The binder covers a patch of helix and loop on its target, a UspA-domain universal stress protein from Alteromonadales. This surface mixes hydrophobic and charged side chains, and the binder is an antibody Fv.

Target sequence: MSLKHILMPVDLAFNELVEREVSMALKLLDDDGVIDILFVDDTASHRRMAITAVSDRLTEKHSATELAVQAMFDAIIPKWNRGRCIIRHGAVSDEVVAQAKKSNADAIVMASAKPKFRSYLLGSNAAKIVRHAHCSVFVVR

Starting design: VH: QVQLVQSGAEVKKPGASVKVSCKAFGYTFTSYPIHWVRQAPGQGLEWVGWIDPEKGNTNYAQKFQGRVTMTRDTSISTAYMELSRLRSDDTAVYYCARGVKKYKDFDIWGQGTMVTVSS VL: DIQMTQSPSSVSASVGDRVTIACRASESIVTVLNWYQQRPGKAPQLLIYAASTLQSGVPSRFSGSGSGTDFTLTINSLQPEDFATYYCQQGFMIYDTFGGGTKLEIK

Co-folded model of the target and the binder:
Amino acid sequence: MSLKHILMPVDLAFNELVEREVSMALKLLDDDGVIDILFVDDTASHRRMAITAVSDRLTEKHSATELAVQAMFDAIIPKWNRGRCIIRHGAVSDEVVAQAKKSNADAIVMASAKPKFRSYLLGSNAAKIVRHAHCSVFVVR
Amino acid sequence: QVQLVQSGAEVKKPGASVKVSCKAFGYTFTSYPIHWVRQAPGQGLEWVGWIDPEKGNTNYAQKFQGRVTMTRDTSISTAYMELSRLRSDDTAVYYCARGVKKYKDFDIWGQGTMVTVSS
Amino acid sequence: DIQMTQSPSSVSASVGDRVTIACRASESIVTVLNWYQQRPGKAPQLLIYAASTLQSGVPSRFSGSGSGTDFTLTINSLQPEDFATYYCQQGFMIYDTFGGGTKLEIK
């Protein structure tokens, strides 16, 4: 089964597995396939990243987030396979499932959990996404 | 058999132009990008640019921008690289290579075309 | 503007030796790294693509590893025909960048 469209949820603050996620996505993807990245803004993580990454005096807060997500997209996805760089607001698992359906993604590739100090539990978002997604979900460890 | 066959060696004076051809055999020419890579005597490999044979769009390395033109003729499965305003440091073997899309590995190479620029 | 740095620039080794060649990217290229062998007077030939996948027909004594910025090519049990120059190449950007090459000389 050839995959033409992969959705890859990302986190601006915690991205230690991203190279493994991209490597897996490329192995699964058709030669002419594309990878979309999706950043889902939740209030606490997004605010901390925005304060440290972009000057308030330069742009609207919305534009600063768009620049940061675009920079990540360009840094992690090979040019030939770039699809869309997508930003949503809301609950991570809900927005990922909704976007995969809206985009008619062939698969979701994501990390099993985001590393934190002293905690490596399977994230509740990954479990919810696996349960509710319409397409195959590949969870990278 | 899959191969790329290039035009013969060229000797040019400074200021002239050269056009090298690269004919594809044994595969669908429009399905794979064609890259051009040069190698000056005793030196390493230097990427010049690529062309998408289906659409005709191109990308050139910055140092060649404004001096190189890459074209193709899909009816004869042939790609071309033209380099203008030649200098002595353009003396090199020029290779064409077939690129595979997602990793841009060059799995088939032409035999190379020696271009010598001397007065 | 991704720079590719190979080391060493040359190496001398005996038949049967294990040789390791390093390639370092100035920025992450994930696993989009390819290796070529060039014998004197010949065009380069693809050896390994996607950091670790051997091209069809390449002997199993060749292997590649790495991701991100640090990559290695390893030749186990060096043979006389392995005398050549080896190049790495990133395919992550729209432009390509080659390493400076590593000349392998057989004693």

Every structure and binding outcome here comes from computation rather than measurement. H: and L: mark the binder's heavy and light chains, each numbered sequentially, and residues without a prefix belong to the target. Each change is made to the working design, the best so far, which is initially the starting design.

What happens when H:V100R puts an arginine into CDR-H3?

Result: Predicted binding is greatly reduced. The valine only grazes D31, and with arginine the binder cannot be reliably placed. A positive charge might seem to suit aspartate, but the long side chain may lack room.

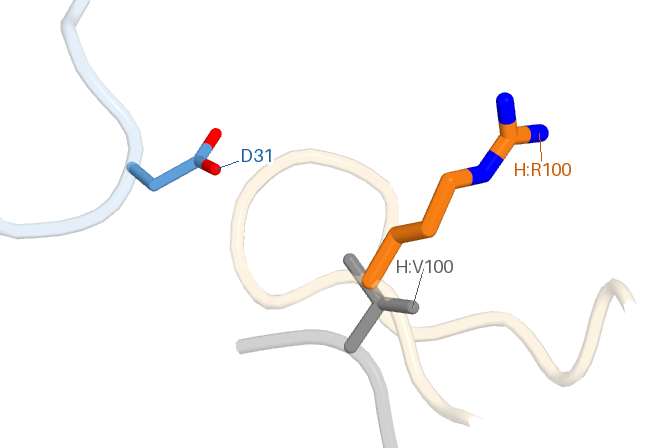
H:V100R is shown with the old side chain gray, the new one orange and target D31 blue. Dashes in these pictures mark polar contacts in a single prediction; a bond that most other predictions lack is treated as absent in the text.

How does L:T31N in CDR-L1 fare?

Result: Predicted binding is essentially unchanged. Asparagine turns a faint contact with S23 into a hydrogen bond, while neighboring L:V30 loses its packing against E19. Gain and loss may cancel, and the working design keeps threonine.

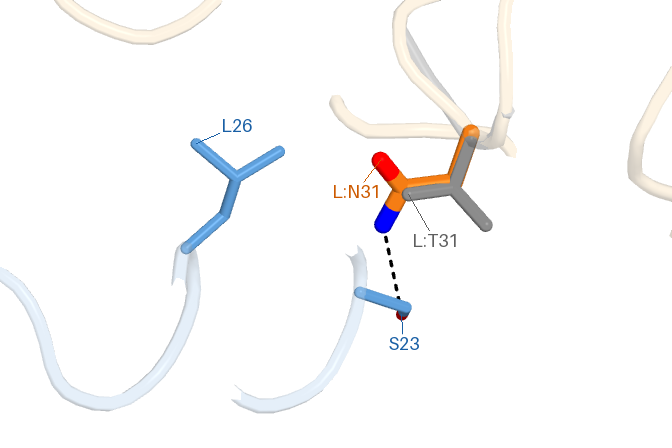
L:T31N is shown beside target S23 and L26.

What if L:V30G removes the side chain next door?

Result: This design is far inferior by the score. Valine rests against E19 and V22, whereas glycine leaves the binding geometry uncertain. Lost packing and a more flexible loop could both contribute.

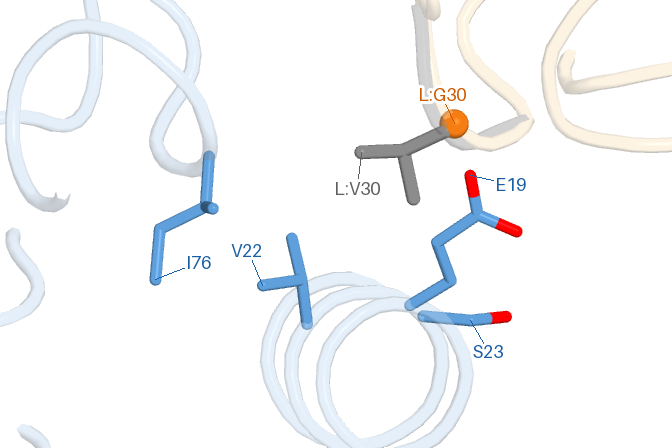
L:V30G appears with target E19, V22, S23 and I76.

What does an aromatic ring in CDR-L1, from L:V32F, do?

Result: It sharply reduces predicted binding. Valine lightly brushes L26 and P78, and phenylalanine gives no dependable complex. A light contact need not mean there is space for a ring.

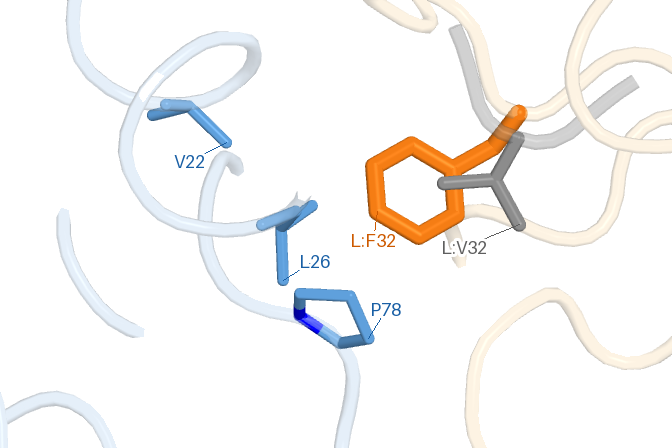
L:V32F is drawn with target V22, L26 and P78.

How does the design respond to L:F92V in CDR-L3?

Result: Predicted binding is much reduced. Phenylalanine lies against A75, I76, I77 and P78, and its backbone hydrogen-bonds to that of K79. The valine design has no reliable placement, perhaps because the short side chain cannot cover this hydrophobic stretch.

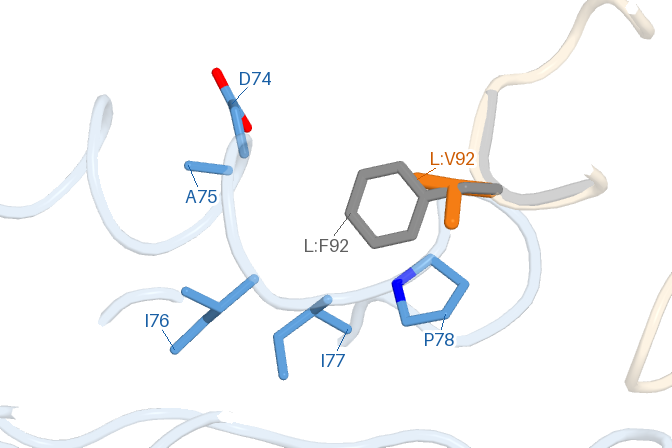
L:F92V is overlaid on the earlier design's pose, beside target D74 to P78.

What about isoleucine there, with L:F92I?

Result: By the score, it is far inferior to the working design. No trustworthy arrangement replaces the ring's contacts with A75 to P78, suggesting that hydrophobicity alone is insufficient.

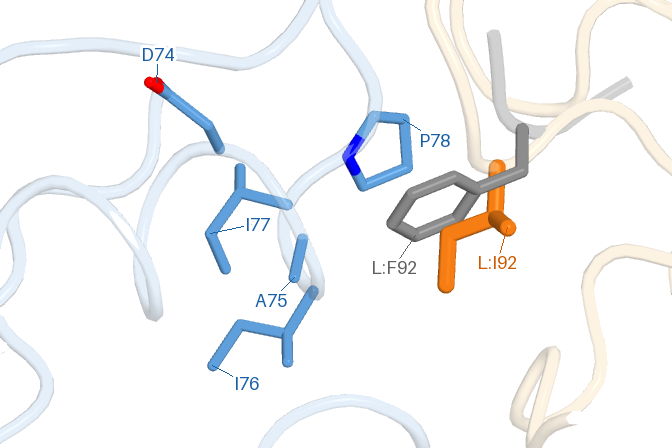
L:F92I is shown against target D74 to P78.

How does the larger ring of L:F92W compare?

Result: Predicted binding is strongly reduced. Tryptophan remains aromatic, yet the binder's position becomes uncertain. Its double ring may be too bulky for the place phenylalanine occupies.

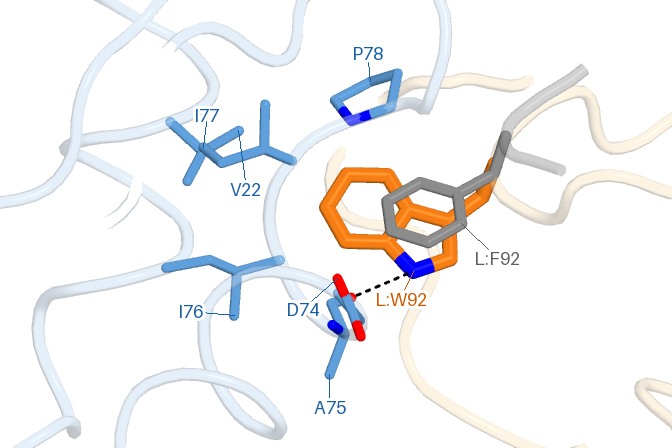
L:F92W appears with target V22 and D74 to P78.

What comes of a small polar residue, with L:F92S?

Result: The design is greatly inferior by the score. No convincing complex emerges, plausibly because serine offers little to replace the ring's nonpolar packing.

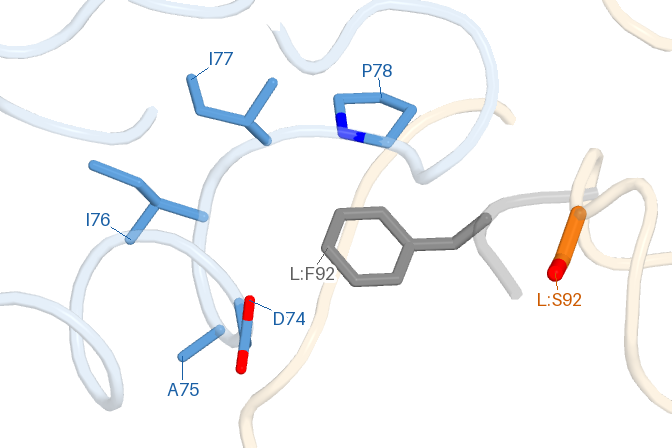
L:F92S is overlaid on the earlier design's pose, near target D74 to P78.

Back in CDR-L1, what is the effect of L:V32A?

Result: Predicted binding is reduced. Valine's slight contacts with L26 and P78 give way to an uncertain placement. Alanine costs less than phenylalanine here, but both trail valine, which suggests that an intermediate size fits best.

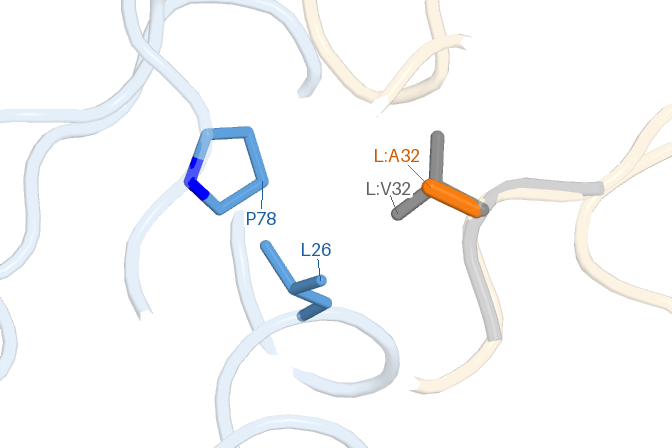
L:V32A is shown beside target L26 and P78.

What follows from H:K102G in CDR-H3?

Result: Predicted binding is heavily reduced. Lysine hydrogen-bonds to the backbone of L26 and L29, and the glycine design cannot be positioned with confidence. The change may both remove an anchor and loosen the loop.

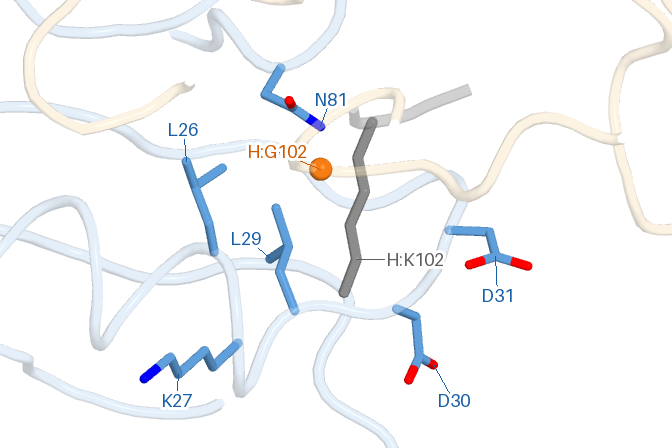
H:K102G is drawn with target L26, K27, L29, D30, D31 and N81.

How does a negative charge in CDR-L1, from L:S28D, fare?

Result: This design is inferior by the score. Serine forms a hydrogen bond with E19, while aspartate yields no well-defined complex. Aspartate lacks the hydroxyl donor and probably repels the glutamate.

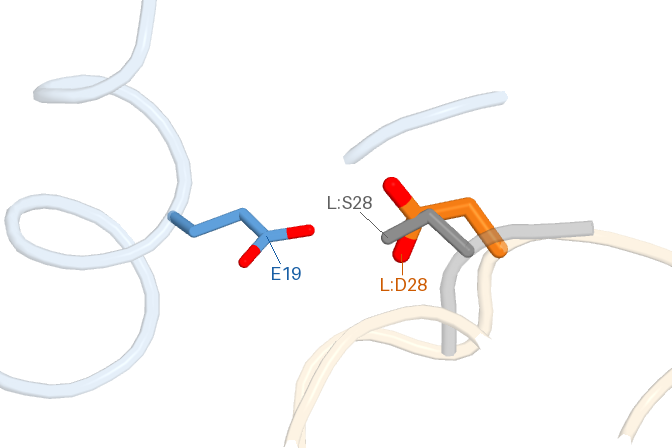
L:S28D appears next to target E19.

What does H:P33L do in CDR-H1?

Result: Predicted binding is improved, and the change enters the working design. Proline and leucine both pack against W80, so the contacts alone do not explain the gain. The more flexible leucine may fit the indole ring more closely.

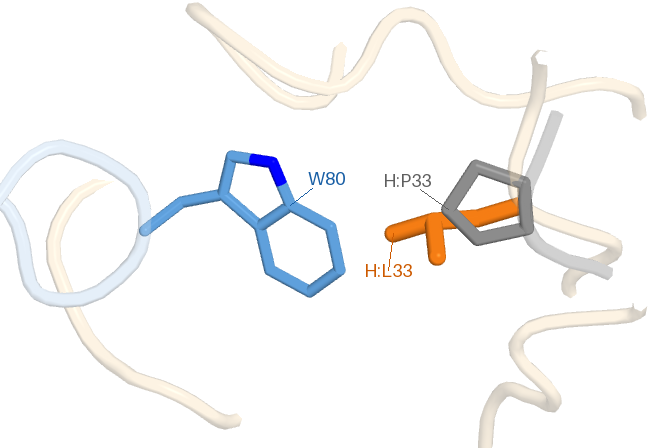
H:P33L is shown with target W80.

With H:L33 in place, what happens with L:I94Y in CDR-L3?

Result: The new design is superior by the score and becomes the working design. Isoleucine packs against K79, while tyrosine reaches both K79 and W80. Its broad ring probably helps by covering more of this target loop.

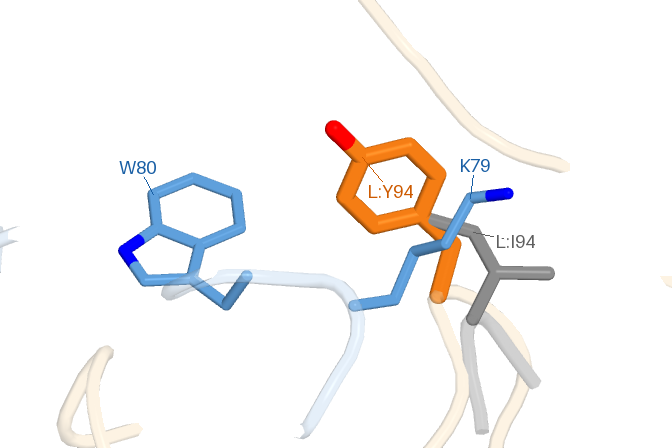
L:I94Y is drawn beside target K79 and W80.

What if L:V30L lengthens a hydrophobic side chain in CDR-L1?

Result: Predicted binding is greatly reduced. In the working design, valine nestles against E19, V22 and I76, but leucine leaves no reliable arrangement. Together with the earlier glycine result, this suggests a snug site suited to valine's size and shape.

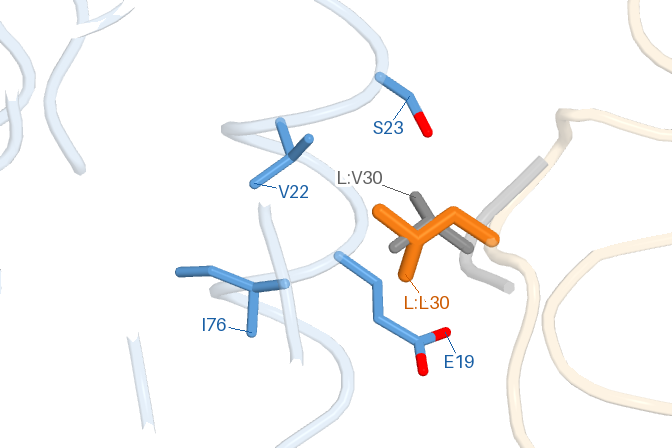
L:V30L appears among target E19, V22, S23 and I76.

How does replacing a CDR-H3 glycine, with H:G99F, turn out?

Result: It improves predicted binding and is carried forward. Glycine has no consistent target contact, whereas phenylalanine packs against W80. Other contacts along the loop shift too: H:K101 gains a salt bridge with D32, H:K102 a hydrogen bond to the K27 backbone, and H:K104 one to N81. Meanwhile, L26 loses its backbone hydrogen bond from H:K102 and its packing with H:K102 and H:Y103. The benefit may come from the aromatic contact, the new polar contacts, or both.

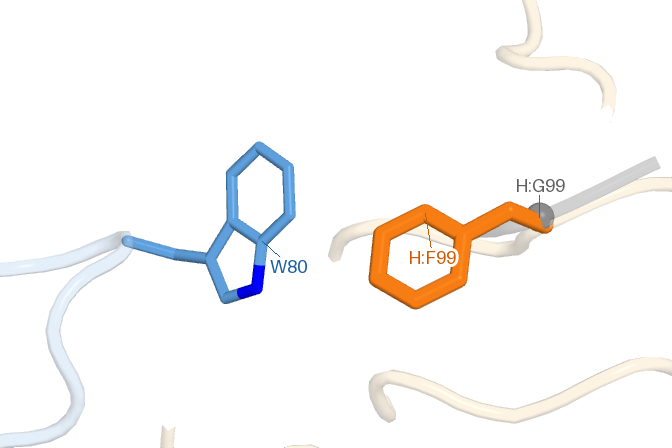
H:G99F is shown next to target W80.

What does L:F92V do in this updated working design?

Result: The design is inferior by the score, so phenylalanine stays. Valine retains the packing against P78 and the backbone hydrogen bond with K79 but loses A75, I76 and I77. The penalty is milder than in the starting design, possibly because the added contacts around W80 help hold the binder in place.

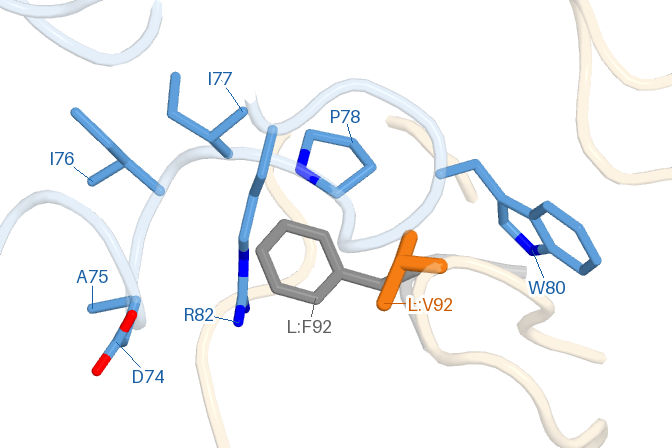
L:F92V is drawn with target D74 to P78, W80 and R82.

The best design overall combines H:P33L, L:I94Y and H:G99F. It is far superior to the starting design by the score, and its interface is predicted with confidence.

Final design: VH: QVQLVQSGAEVKKPGASVKVSCKAFGYTFTSYLIHWVRQAPGQGLEWVGWIDPEKGNTNYAQKFQGRVTMTRDTSISTAYMELSRLRSDDTAVYYCARFVKKYKDFDIWGQGTMVTVSS VL: DIQMTQSPSSVSASVGDRVTIACRASESIVTVLNWYQQRPGKAPQLLIYAASTLQSGVPSRFSGSGSGTDFTLTINSLQPEDFATYYCQQGFMYYDTFGGGTKLEIK

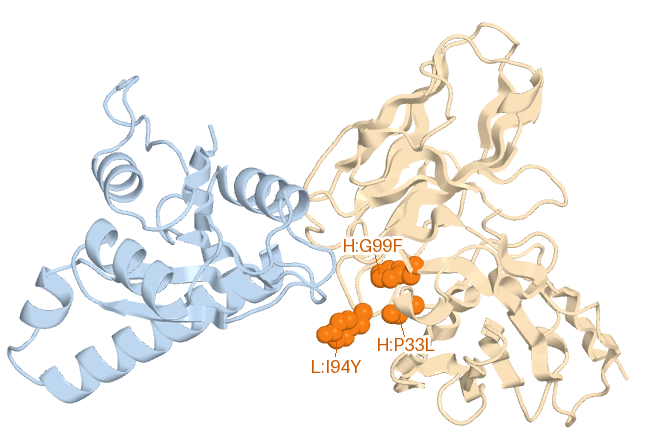
The whole final complex is shown with the target pale blue, the binder pale orange and the side chains from H:P33L, L:I94Y and H:G99F as orange spheres.

The predictions favor a binder that surrounds W80 with hydrophobic and aromatic side chains: H:L33, H:W50, H:F99 and L:Y94, joined by packing from H:K104. Beside these, L:M93 and L:Y94 lie against K79. The stretch from A75 to P78 is best served by L:F92, which outranks valine, isoleucine, tryptophan and serine.

Along the helix running through E19 and L26, the predictions favor compact valines at L:V30 and L:V32 and a neutral hydrogen-bond donor at L:S28, while L:T31 tolerates asparagine. The CDR-H3 lysines supply polar links, H:K101 to D32, H:K102 to the target backbone and H:K104 to N81. For predicted binding, the things to avoid are a negative charge facing E19, arginine in place of H:V100, glycine in place of H:K102, and larger or smaller side chains at L:V30, L:V32 and L:F92.